# Shaping a Minibinder Against Ribosome-Binding Factor A

A lone phenylalanine occupies a loop in this site on ribosome-binding factor A from an Armatimonadota bacterium, amid helices and strands bearing both hydrophobic and charged side chains. A 93-residue minibinder meets the site through its third and fourth helices. All structures and binding effects described here are computed predictions, not laboratory measurements.

Target sequence: MTRRQERVSELIRSVMSDILLREARDPRFGFLTVTEVKISADLRDATIFVSVLGEHEQAEDALRALKGATGYIRCELAKRAGLRVVPVLNFRLDPSAEHSARVLELLEKIRREEQTESATSGSGSESSETAE

Starting binder: HPMSKAEARRALREQKKDIEKRYRKAKDPRLKKRLKEFLELIDEAEKDPRAGLKNMLKFREQILDDPDLSNVEKMDLMTGLHRFAQIVVRMIQ

Substitutions always refer to the binder. Each design is compared with the baseline, the best sequence so far.

## Design 1: V72I/H82F/Q86Y

Here V72I/H82F/Q86Y is predicted to lower binding. Binder F82 gives up histidine's hydrogen bonds to target T33 and S51, Y86 shifts a backbone hydrogen bond from target E98 to S96, and I72 stays against target S14. The aromatic rings reach more residues without benefit to the whole, though no single substitution can be blamed.

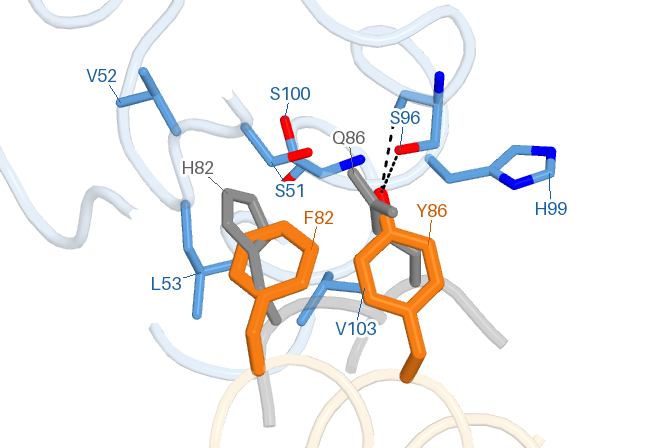
H82F and Q86Y near target S51, L53, S96 and H99, with old side chains gray, new ones orange and target residues blue. Each close-up shows one of several predicted models, with close polar atoms joined by dashes; some don't hold up in repeat predictions, and the text doesn't count them.

## Design 2: H1S/N71S/Q86I

The predicted affinity of the H1S/N71S/Q86I variant comes out ahead, making it the baseline. Binder S71 retains the hydrogen bond to target D18, while I86 exchanges a backbone hydrogen bond for packing against target L53 and E98. Binder E61 also gains a salt bridge to target R25; S1 has no stable contact. The hydrophobic pairing at 86 plausibly helps, but is not isolated.

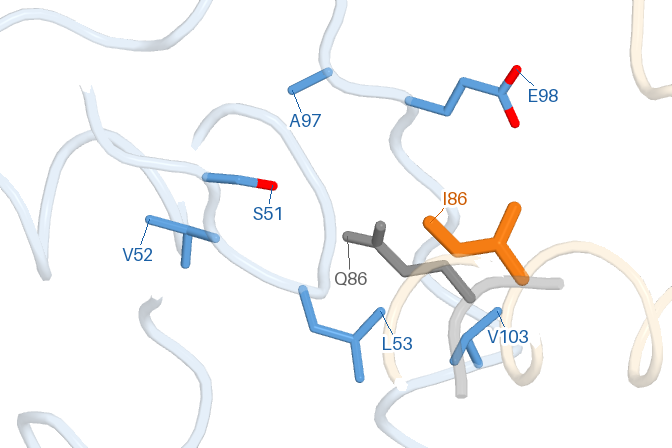
Q86I beside target L53, E98 and V103.

## Design 3: L53M/N55E

With L53M/N55E applied, binding is expected to be maintained, and the baseline stands. Binder M53 touches target L106 and L107, where leucine touches L106 and I110, so either hydrophobic side chain seems to suit this helix. Position 55 makes no lasting contact.

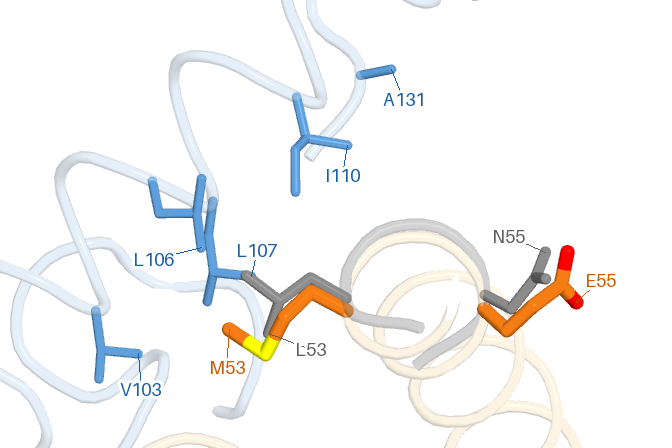
L53M and N55E with target L106, L107 and I110.

## Design 4: E40K/R50Q/D65E

Here E40K/R50Q/D65E keeps predicted binding steady and is not adopted. Binder Q50 removes a positive charge near target K109, but E65 loses the salt bridge to target R25. Position 40 stays out of contact. The effects may cancel, or each may be small.

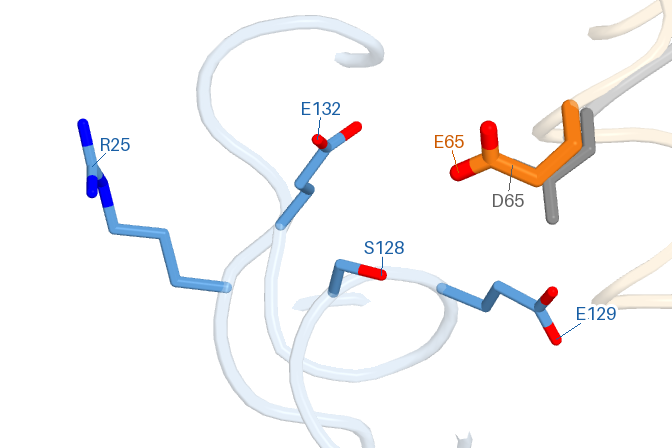
D65E near target R25.

## Design 5: K54R

The modelled affinity of the K54R variant comes out even, so lysine stays. Both side chains lie against target I110 and form a salt bridge with E114, as expected of long, positively charged residues.

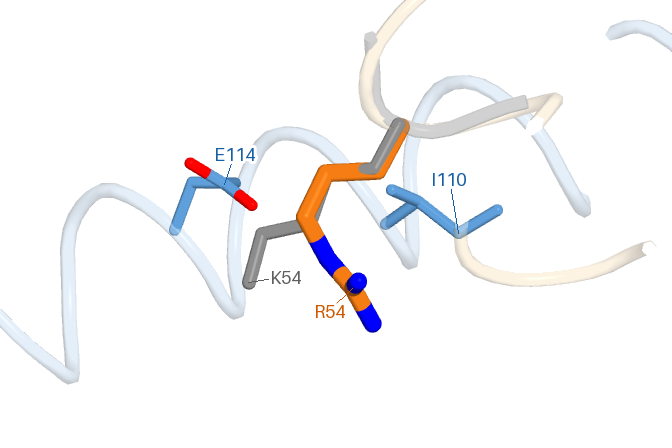
K54R beside target I110 and E114.

## Design 6: K54E/S71P

With K54E/S71P applied, computed binding is maintained, leaving the baseline unchanged. Binder E54 loses the salt bridge to target E114 but still touches I110. Binder P71 remains against target S17 and D18 without serine's hydrogen bond. Neither polar interaction appears essential.

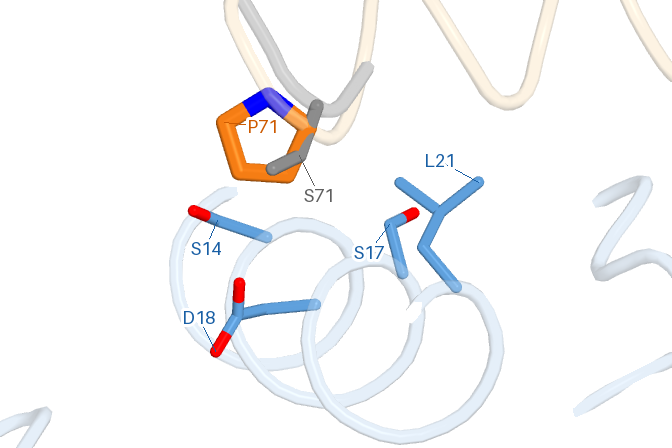
S71P near target S17 and D18.

## Design 7: E44W/L64A/V72I

Here E44W/L64A/V72I lowers predicted binding. Binder A64 no longer reaches target A24 and R25. Binder R60 also loses its hydrogen bond to the target A24 backbone, and E61 and D65 lose their salt bridges to target R25. Binder I72 adds contact with target R13, while W44 makes none. Losing the leucine may loosen the hold on this whole loop.

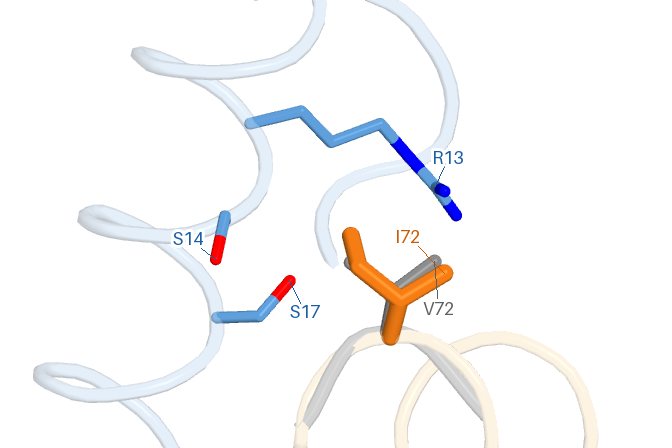
V72I near target R13, S14 and S17.

## Design 8: H82N

Set against the baseline, the H82N variant comes out ahead in predicted affinity and is carried forward. In the baseline, histidine rests against target F31, T33 and L53 without a hydrogen bond. Asparagine keeps the L53 contact and hydrogen bonds to the F31 backbone. A compact amide probably satisfies this backbone better than a ring does.

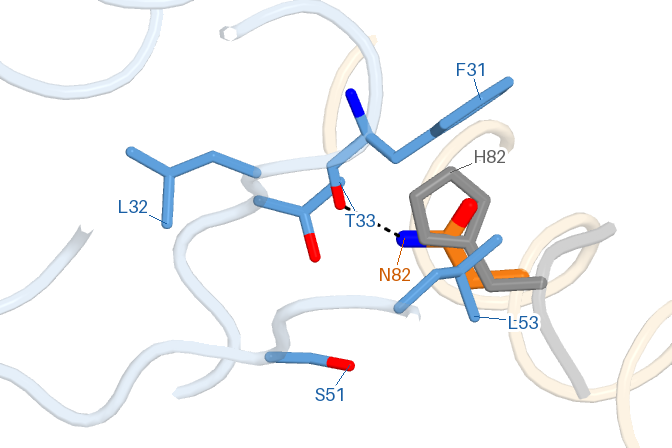
H82N among target F31, T33 and L53.

## Design 9: L53D/R60Q

With L53D/R60Q applied, predicted binding is greatly reduced. The variant has no reliable placement on the target, so only the old contacts offer clues. Aspartate puts a charge where binder L53 meets target L106 and I110. Glutamine replaces an arginine that lies against target F31 and hydrogen bonds to the A24 and G30 backbones. Either change could be responsible.

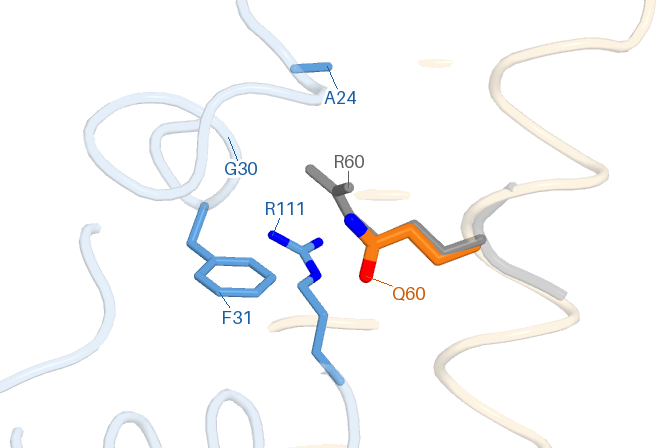
R60Q, with the variant overlaid on the earlier design's pose, near target A24, G30, F31 and R111.

## Design 10: Q93W

Here Q93W leaves modelled binding steady and is not kept. Tryptophan rests against target R102, which glutamine only grazes, while binder R50 loses a salt bridge to target E113. Extra contact at the chain's end brings no evident net gain.

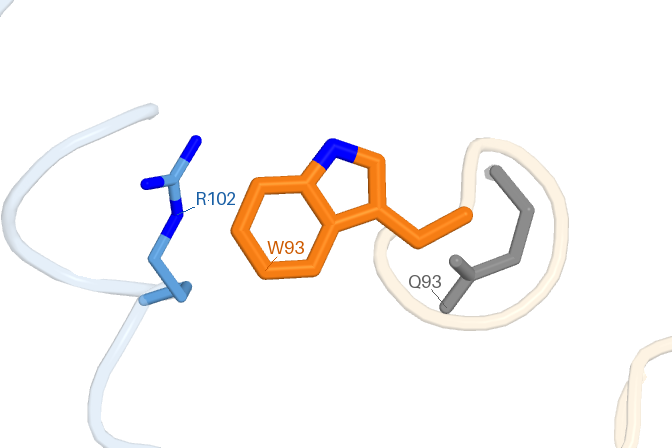
Q93W beside target R102.

## Design 11: V72L/K74Q/Q93Y

The predicted affinity of the V72L/K74Q/Q93Y variant falls behind the baseline. Binder L72 still touches target R13 and S14, Q74 still touches target L21, and Y93 settles against target R102. These contacts do not explain the decline.

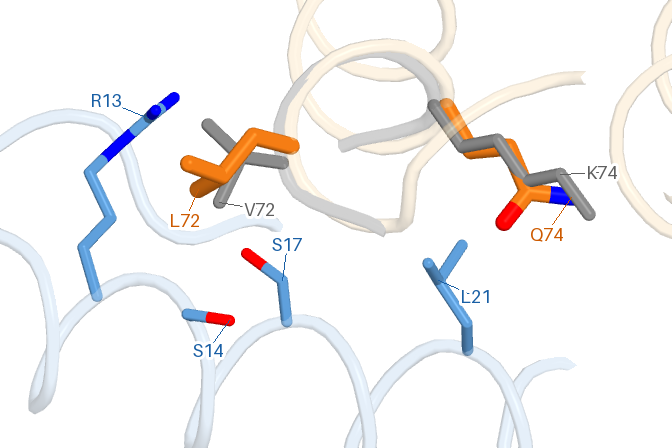
V72L and K74Q near target R13, S14 and L21.

## Design 12: R50K/L64P

With R50K/L64P applied, binding is expected to be reduced. Binder K50 preserves the salt bridge to target E113 and adds contact with I110. Binder P64, however, leaves target A24 and R25 for L21, and the links from binder R60 and E61 to that loop disappear. Proline may distort the helix, but the similar losses with alanine suggest that the missing leucine matters.

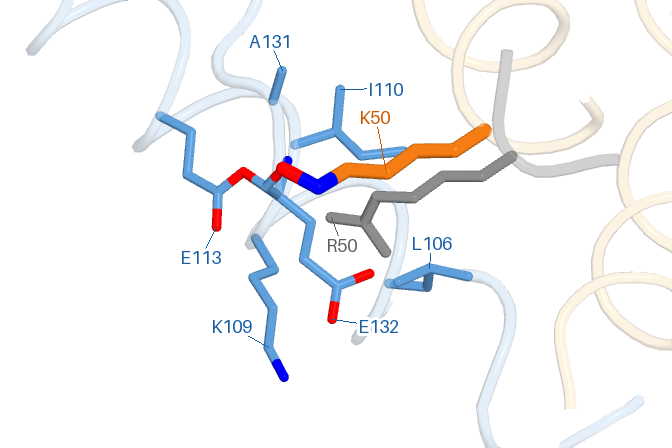
R50K near target K109, I110 and E113.

## Design 13: A85Q

Here A85Q sharply lowers predicted binding. Alanine only brushes target V103 and L107. Glutamine reaches target F31, and binder M56 loses its contact with target L107. A longer, polar side chain probably crowds this hydrophobic space, so a residue with little contact can still be important.

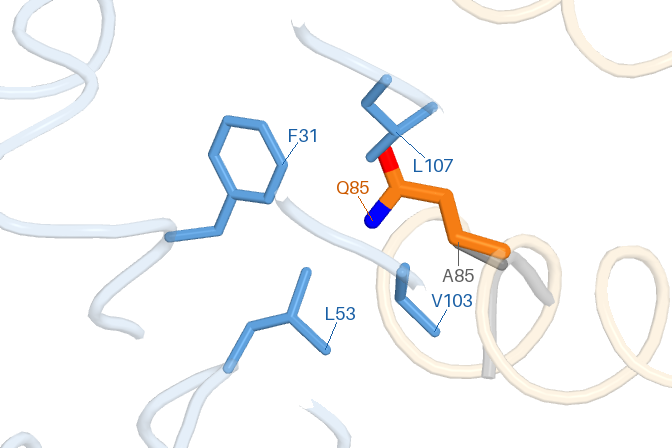
A85Q among target F31, L53, V103 and L107.

## Design 14: M78L/T79V

The computed affinity of the M78L/T79V variant comes out ahead, and it becomes the baseline. Binder V79 gives up threonine's hydrogen bond to target T33 and instead fits against both T33 and T35. Binder L78 lightly touches target L21 and T33. Valine resembles threonine in shape and may suit the threonine methyl groups on this strand, although credit belongs to the pair of substitutions.

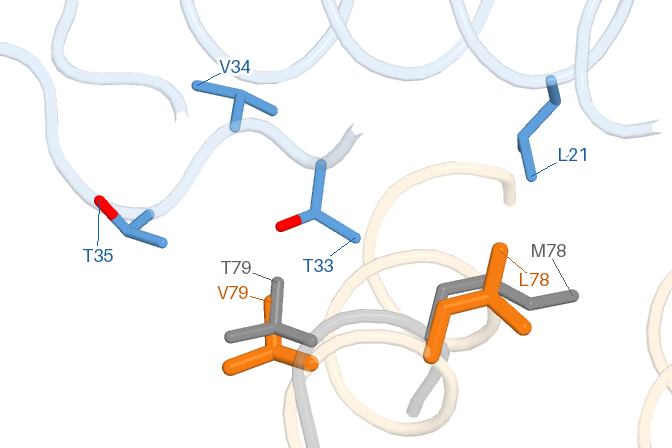
M78L and T79V near target L21, T33, V34 and T35.

## Design 15: L78E

With L78E applied, predicted binding is reduced. Glutamate makes the same faint contacts with target L21 and T33 as leucine. The likely cost is a charge placed beside a nonpolar surface with no partner to offset it.

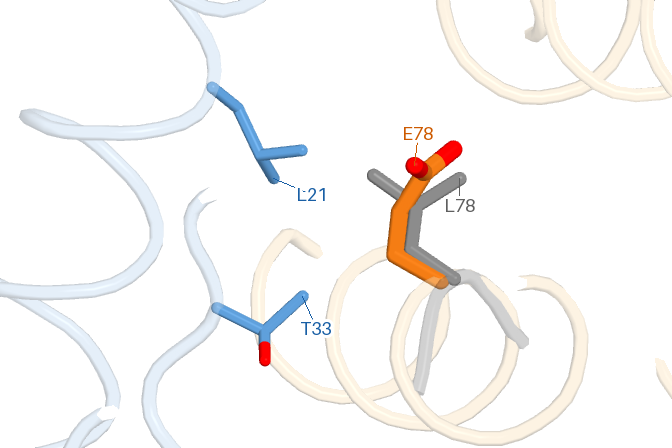
L78E near target L21 and T33.

## Design 16: K36Q

Here K36Q keeps predicted binding steady and is not retained. The position lies on the binder's second helix, where neither side chain engages the target.

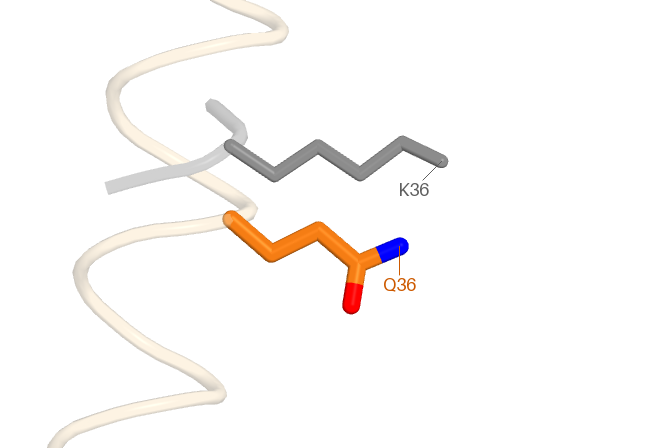
K36Q, with no target residue close enough to be drawn.

## Design 17: L31F/K58R/V89A

The modelled affinity of the L31F/K58R/V89A variant comes out even, so the baseline holds. Binder R58 gains a salt bridge to target E114, while A89 trades valine's packing against target R102 and V103 for glancing contact with V103 and L106. Binder position 31 stays off the interface. The gain and loss may offset each other.

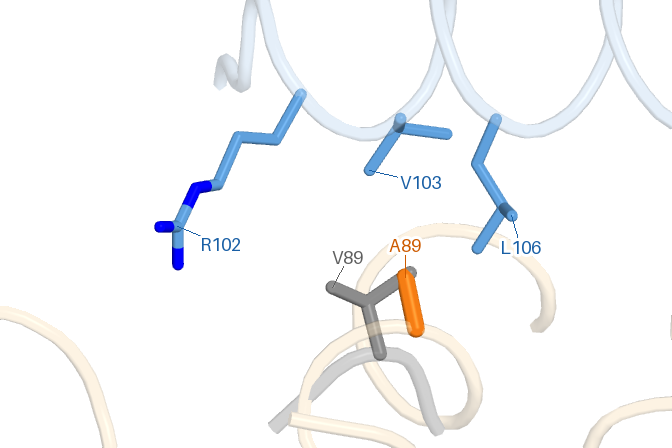
V89A near target R102, V103 and L106.

## What the target wants from a binder

Design 14 is the best overall, with far better predicted binding than the start. It carries H1S/N71S/M78L/T79V/H82N/Q86I.

Final binder: SPMSKAEARRALREQKKDIEKRYRKAKDPRLKKRLKEFLELIDEAEKDPRAGLKNMLKFREQILDDPDLSSVEKMDLLVGLNRFAIIVVRMIQ

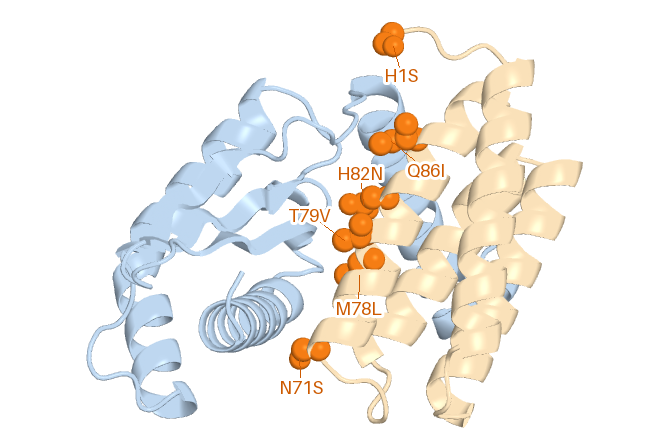
The final complex, with the target pale blue, the binder pale orange and side chains that differ from the start as orange spheres.

On the binder's third helix, the predictions favor hydrophobic residues at 53, 56 and 57 against the target helix bearing L106, L107 and I110. They also favor keeping binder R60 and L64 at the target's A24 and R25 loop, where binder E61 and D65 supply salt bridges.

On the fourth helix, binder M75 spans target S17, L20, L21, T33 and V34, and binder D76 pairs with target R13, though neither is varied here. The clearest single preferences are for asparagine at binder 82, bonding to the target F31 backbone, and for keeping the small alanine at 85. Nonpolar L78, V79 and I86 are favored as parts of combined changes.

The predictions argue against a negative charge at binder 78, a long polar side chain at 85, and the L53D/R60Q pair. Every design that replaces L64 or enlarges V72 also fares worse, always alongside other substitutions. Changes to peripheral salt bridges, such as those at binder 54 and 58, appear to matter much less than a close, chemically matched fit in the center.